Engineer: The target is a TonB family protein from Altericroceibacterium: MPIAAPIAPAITNAPAVKVATPPSDGVAAPITPPDFSAGQLNNPGPAYPYKSRKAHEQGVVLLKVLVSTDGRAKTLQIQESSGFGRLDREAMKTVRKWRFVPASQAGKPREAWVLVPVTFSLG

The starting minibinder is: SREDRRFLINVFNEMFDLHQQYEGILSPEDIRRLEELIDEGTANIREFIKLDMSLSEEEKEENREAFLAIRRRQAAIKERMKAVIERGFRQ

Predicted structure:
């Protein structure tokens, strides 16, 4: 049996439903995620902070980056800390300045998140 | 290896895309479930990083099964995300 809208009958209308279809809705085009590693981008790695090198701090910062359609970092968040605030801050500072190839879907650029690992290793 | 790292990041990015696509559409409880699965995927990547940083290249080959298990786990987490989404659309 068809079901009523999830909105309770005590209210008047369902909200205007935007295009919120599952990927398999017969029009699905694969999403090409954002890219930060292409050579033409010339994205520099972070400098190893002097105090971190002296203190032998190592690790990987996993950054969650929302890439705009013009290839810029619109929002940065730490998905996983390296365990050291100094390394985390340096990674954020560096990646904020990076350029990205935007995500695309059906040949059109779109905003999308990408995970950016930033490694600090002393060998 | 580099291929393992790329695989894990690509799968995780697909999980980000799923979350973004359905935020504001699925119930708050279902969105919370997706976030928990993203946390699991994050922990899985953390395990990869620890293993990858602790082993020489030769040792990485000797431990190929562990890396493969990590890859399979990441893919399974994404499939669980898809299942949450699918159930949220049933009914």
């Amino acid at each position: 049996m068809p079901i009523a809208a999830p909105i309770a009958p005590a209210i008047t209308n369902a909200p205007a439903v935007k295009v919120a279809t599952p990927p398999s809705d017969g029009v699905a085009a694969p999403i090409t995620p954002p890219d930060f590693s292409a050579g033409q981008l010339n994205n520099p790695g972070p400098a190893y902070p002097y105090k971190s090198r002296k203190a032998h701090e190592q690790g990987v910062v996993l950054l969650k980056v929302l890439v705009s359609t013009d290839g810029r970092a619109k929002t940065l968040q730490i998905q996983e800390s390296s365990g050291f605030g100094r390394l985390d801050r340096e990674a954020m500072k560096t990646v904020r300045k990076w350029r990205f190839v935007p995500a695309s879907q059906a040949g059109k650029p779109r905003e999308a998140w990408v995970l950016v690992p930033v490694t600090f290793s002393l060998g | 290896s580099r291929e393992d790292r790329r695989f894990l990041i690509n799968v995780f990015n697909e999980m980000f895309d799923l979350h973004q696509q359905y935020e504001g559409i699925l119930s708050p409880e279902d969105i919370r479930r997706l976030e928990e699965l993203i946390d699991e995927g994050t922990a899985n990547i953390r395990e990869f990083i620890k293993l990858d940083m602790s082993l020489s290249e030769e040792e990485k080959e000797e431990n190929r099964e562990a890396f493969l298990a990590i890859r399979r786990r990441q893919a399974a987490i994404k499939e669980r995300m898809k299942a949450v989404i699918e159930r949220g659309f049933r009914q």

Analyst: All structures and binding effects here are computed predictions, presumably reasonable guesses, and none is measured.

Engineer: Is the binder predicted to lose affinity on changing arginine 46 to asparagine?

Analyst: Yes, predicted affinity falls, so the starting design remains the reference. Arg46, on the binder's second helix, lies against target Glu80 and forms a salt bridge with it. Asparagine is shorter and uncharged, so losing that pairing is a plausible cause, though the mutant cannot be placed reliably on the target.

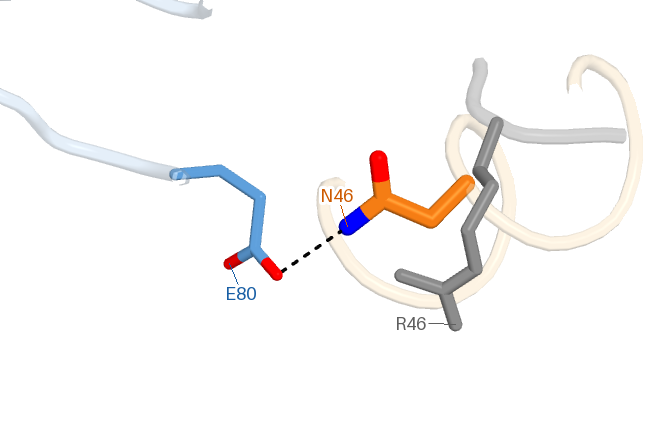
Arginine 46 to asparagine near target Glu80, with the old side chain gray, the new one orange and the target blue. Dashes in these pictures mark polar contacts in a single prediction; the text follows the consensus of the predictions, so the two can differ.

Engineer: How does glutamine 91 to tyrosine fare against the reference?

Analyst: About equally in the predictions, so it is not kept. The binder shifts on the target, but neither side chain makes a lasting contact from this loop position at the chain's end.

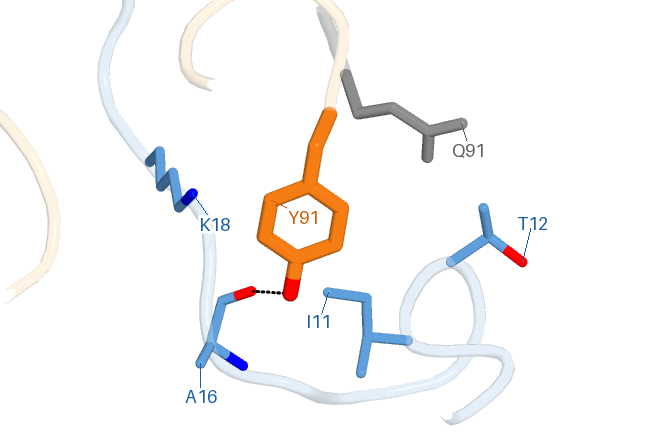
Glutamine 91 to tyrosine, with the old binder overlaid on the new pose, and target Ile11, Thr12, Ala16 and Lys18.

Engineer: Hypothetically, would threonine 42 to leucine make binding worse or better?

Analyst: Far better, as modelled, and this mutant becomes the reference. On the binder's second helix, Thr42 hydrogen-bonds to target Gln79 and touches both it and Glu80. Leucine keeps only the packing against Gln79, while binder Asp17 gains contact with target Pro33. The site seems to suit a nonpolar side chain, perhaps because the hydrogen bond does not repay stripping water from threonine's hydroxyl.

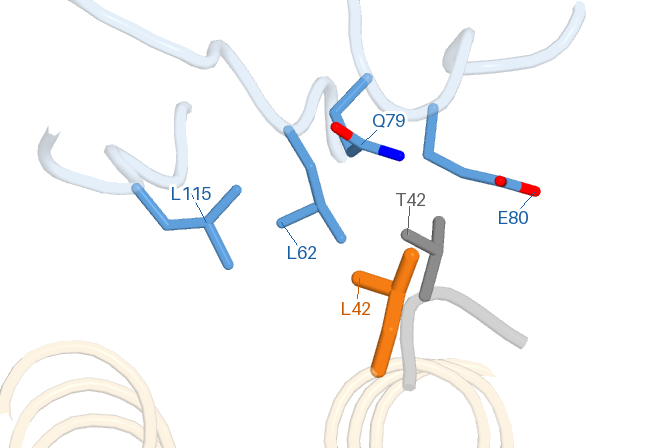
Threonine 42 to leucine, with target Leu62, Gln79, Glu80 and Leu115.

Engineer: Assess whether the arginine 5 to leucine mutant is likely to gain or lose affinity.

Analyst: It is predicted to gain affinity, and the replacement is carried forward. Arg5, on the binder's first helix, only grazes target Pro117 and Thr119, whereas leucine settles against target Val60. Binder Ile9 also gains contact with target Leu115, and binder Gln21 with target Ala29. Leucine probably suits this largely hydrophobic strand surface better than a charged group does.

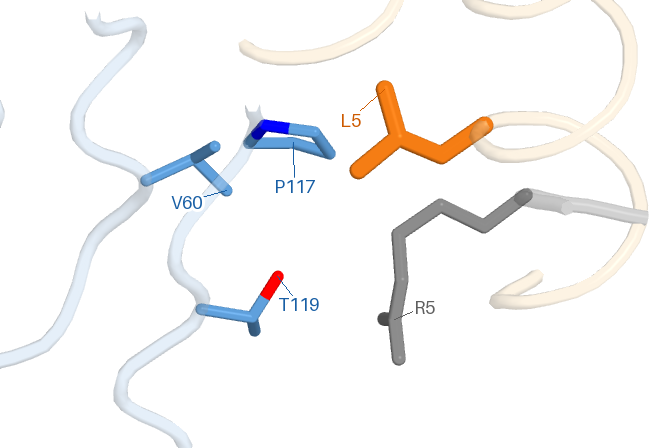
Arginine 5 to leucine, with target Val60, Pro117 and Thr119.

Engineer: Report the expected binding outcome of phenylalanine 12 to isoleucine.

Analyst: Likely comparable to the reference, which stays. Either side chain reaches target Leu115 from the first helix, suggesting the aromatic ring is dispensable. Binder Gln20 moves its hydrogen bond from the backbone of target Trp113 to that of Glu111, and its packing from Trp113 to target Ile31, which binder Gln21 no longer touches.

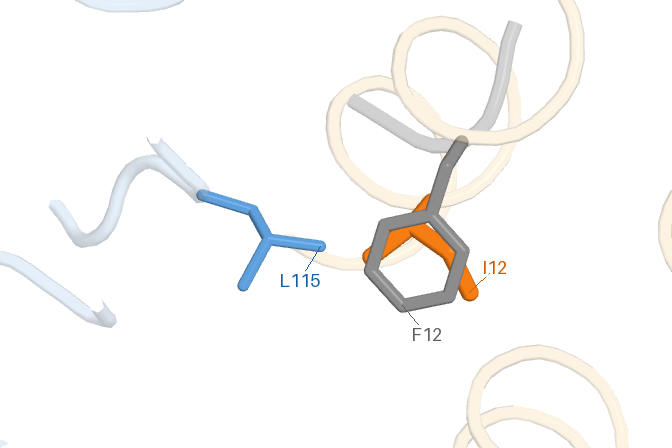
Phenylalanine 12 to isoleucine, with target Leu115.

Engineer: Does the isoleucine 9 to phenylalanine mutant lose predicted affinity?

Analyst: Yes, a great deal, so Ile9 stays. From the binder's first helix it rests on target Leu115 and Pro117. Phenylalanine keeps both and adds target Leu62, but binder Phe16 and Gln20 lose their packing against target Trp113, and binder Asp17 loses target Ile31. The bulkier ring may wedge the rest of the helix away.

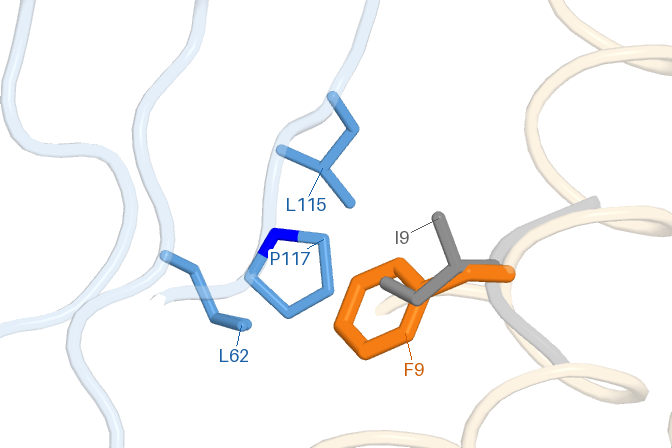
Isoleucine 9 to phenylalanine, with target Leu62, Leu115 and Pro117.

Engineer: How does aspartate 17 to alanine fare?

Analyst: It fares better in the predictions and becomes the reference. Both side chains meet target Ile31 and Pro33 from the first helix, although the binder's placement changes. Those loop side chains offer a carboxylate no partner, so a small nonpolar group is probably easier to accommodate.

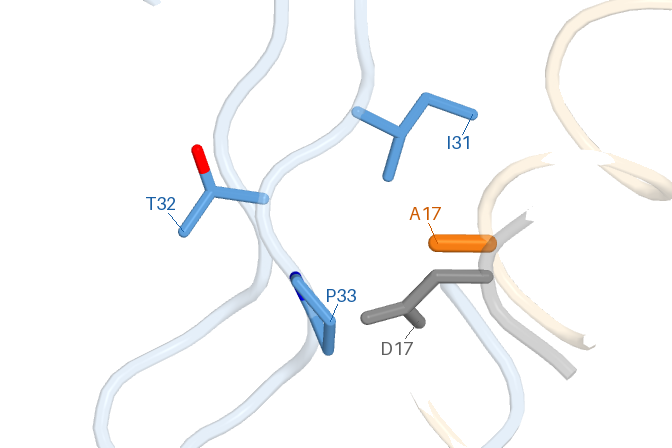
Aspartate 17 to alanine, with target Ile31, Thr32 and Pro33.

Engineer: Would leucine 42 to valine make modelled binding worse or better?

Analyst: Neither, so the binder keeps Leu42. Both lean on target Gln79. Valine resembles threonine with a methyl in place of the hydroxyl, which suggests that the earlier gain here owes more to nonpolar character than to length.

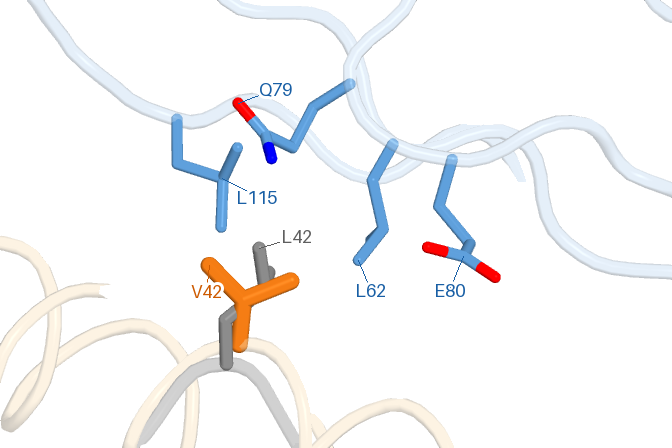
Leucine 42 to valine, with target Leu62, Gln79, Glu80 and Leu115.

Engineer: Is the isoleucine 45 to methionine mutant likely to gain or lose affinity?

Analyst: Likely neither; predicted affinity holds, and the reference stands. Ile45, on the binder's second helix, touches target Leu62, while methionine reaches target Leu115 instead. One hydrophobic contact apparently substitutes for the other.

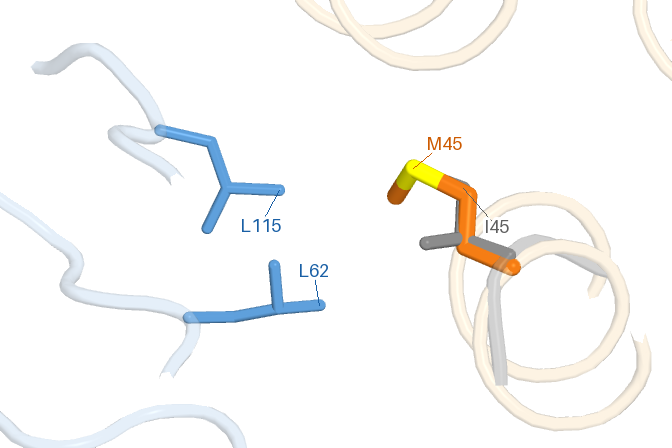
Isoleucine 45 to methionine, with target Leu62 and Leu115.

Engineer: What is the expected outcome of phenylalanine 12 to methionine?

Analyst: Likely comparable to the reference, and it is not kept. Methionine preserves the contact with target Leu115, which binder Phe16 now also touches. Binder Gln20 again leaves target Trp113 for Ile31 and the Glu111 backbone. A flexible nonpolar chain seems to serve as well as the ring.

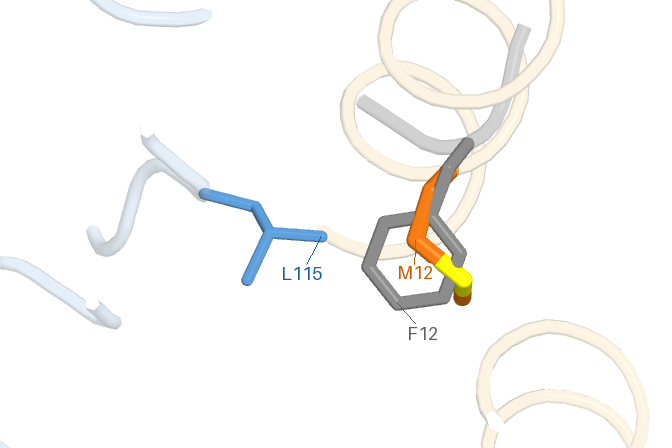
Phenylalanine 12 to methionine, with target Leu115.

Engineer: Does the isoleucine 25 to serine mutant lose affinity?

Analyst: No, predicted affinity is preserved, and the reference is unchanged. Ile25, in a binder loop, lies against target Ala28, while serine finds no stable partner. That small hydrophobic contact appears to contribute little.

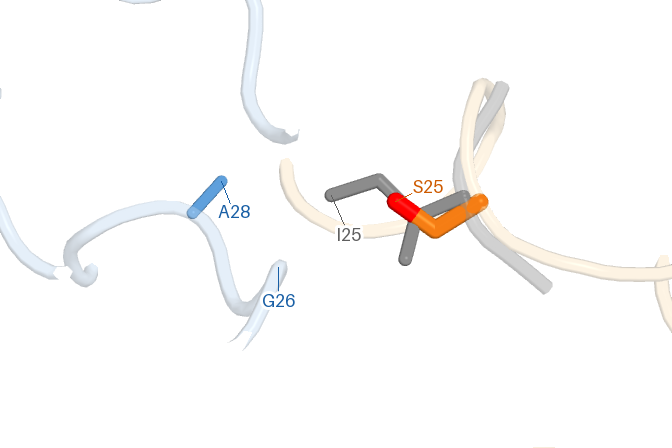
Isoleucine 25 to serine, with target Gly26 and Ala28.

Engineer: Briefly, how does phenylalanine 89 to leucine compare with the reference?

Analyst: It is predicted to fare about equally and is not adopted. Phe89, on the binder's third helix, rests on target Val27, whereas leucine merely brushes Gly26 in the same target loop. Close packing there seems optional.

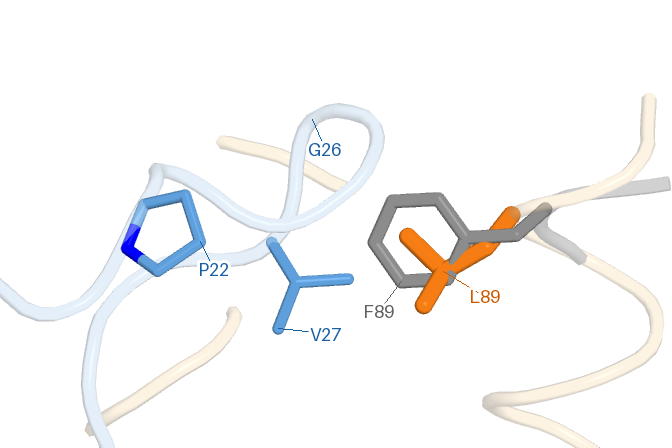
Phenylalanine 89 to leucine, with target Pro22, Gly26 and Val27.

Engineer: Hypothetically, would glutamate 14 to threonine weaken or strengthen binding?

Analyst: Neither, as modelled, so Glu14 stays. It only skims target Pro33 from the binder's first helix, and threonine makes no persistent contact. The binder sits somewhat differently, but there is probably little to lose at this position.

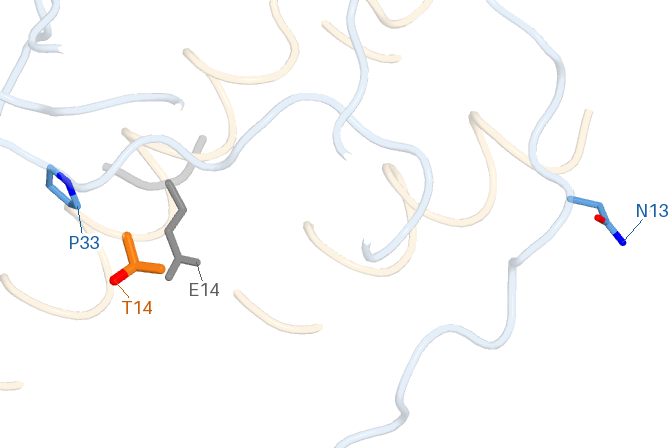
Glutamate 14 to threonine, with target Asn13 and Pro33.

Engineer: Assess whether phenylalanine 89 to valine is likely to raise or lower affinity.

Analyst: Likely neither; affinity is expected to hold, and the reference stays. The shorter valine gives up target Val27 without finding another steady partner, further suggesting that this third-helix contact is dispensable.

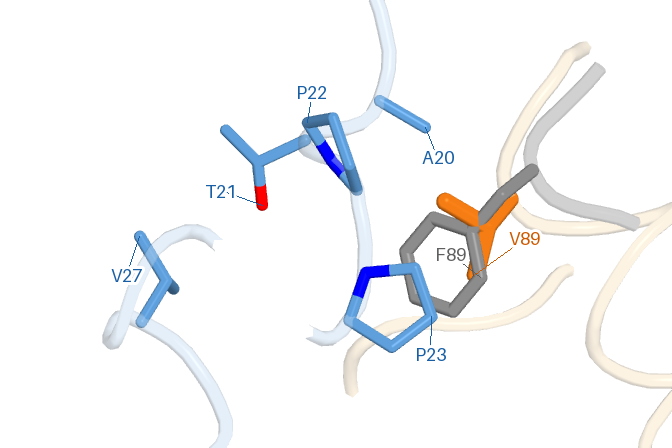
Phenylalanine 89 to valine, with target Ala20, Thr21, Pro22, Pro23 and Val27.

Engineer: Report the expected binding outcome of arginine 6 to alanine.

Analyst: Likely comparable to the reference, which keeps Arg6. From the binder's first helix, arginine touches target Ala10, while alanine touches target Pro6. Neither partner is charged, which may be why the positive charge is not missed.

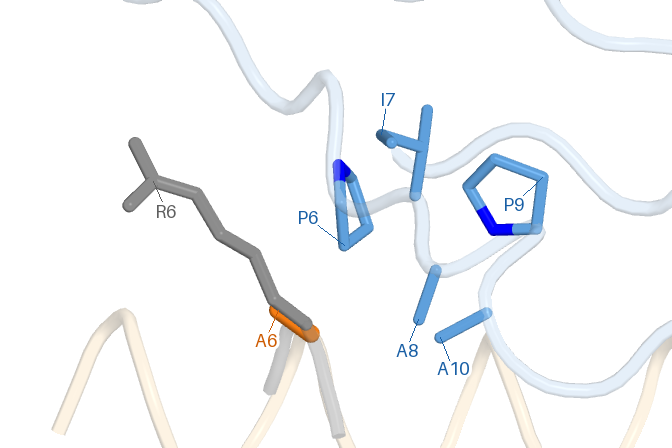
Arginine 6 to alanine, with the target stretch from Pro6 to Ala10.

Engineer: Does the phenylalanine 12 to serine mutant lose affinity?

Analyst: No, predicted affinity is preserved, and Phe12 stays. Serine scarcely reaches target Leu115, the binder shifts, and its Ile49 loses target Leu62. Meanwhile binder Phe16 picks up Leu115, and binder Gln20 trades target Trp113 for Ile31 and the Glu111 backbone. These changes may compensate, but the contacts do not clearly explain why even a small polar residue is tolerated.

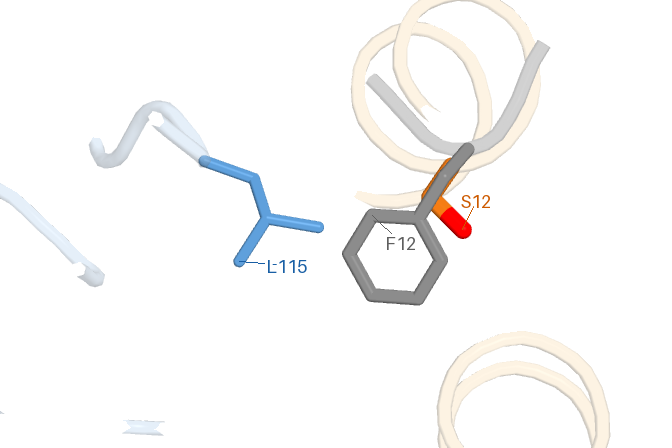
Phenylalanine 12 to serine, with target Leu115.

Engineer: Which design ranks best overall?

Analyst: The one combining threonine 42 to leucine, arginine 5 to leucine and aspartate 17 to alanine, which is predicted to bind far better than the start: SREDLRFLINVFNEMFALHQQYEGILSPEDIRRLEELIDEGLANIREFIKLDMSLSEEEKEENREAFLAIRRRQAAIKERMKAVIERGFRQ

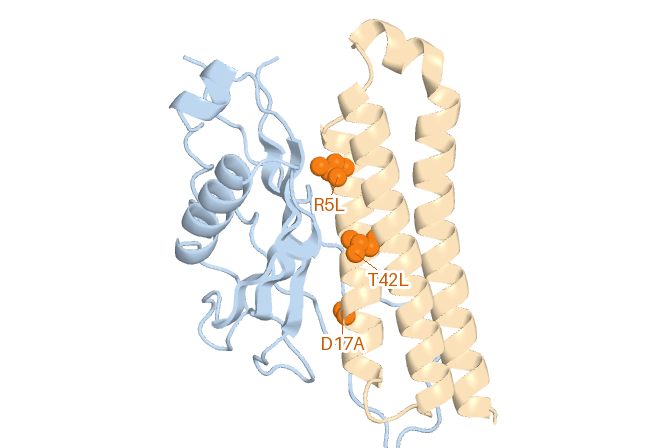
The whole final complex, with the target pale blue, the binder pale orange and the side chains that differ from the start as orange spheres.

Engineer: What does this target want from a binder?

Analyst: The predictions favor nonpolar side chains where the first two helices meet the target: leucine or valine at binder position 42 against target Gln79, alanine at 17 against target Ile31 and Pro33, and leucine at 5, although its contact with target Val60 is not evident in the final complex. They also favor keeping binder Ile9 against target Leu115 and Pro117, and binder Arg46 paired with target Glu80.

Binder Asn13, Gln20 and Gln21 hydrogen-bond to the target backbone, and binder Phe16 and Ile49 lie on its strands, but no replacement tests them directly. Binder positions 6, 12, 14, 25, 45, 89 and 91 tolerate the replacements tried without a predicted gain. The predictions argue against a bulky ring at 9, a short neutral residue such as asparagine at 46, and a return to arginine at 5, aspartate at 17 or threonine at 42.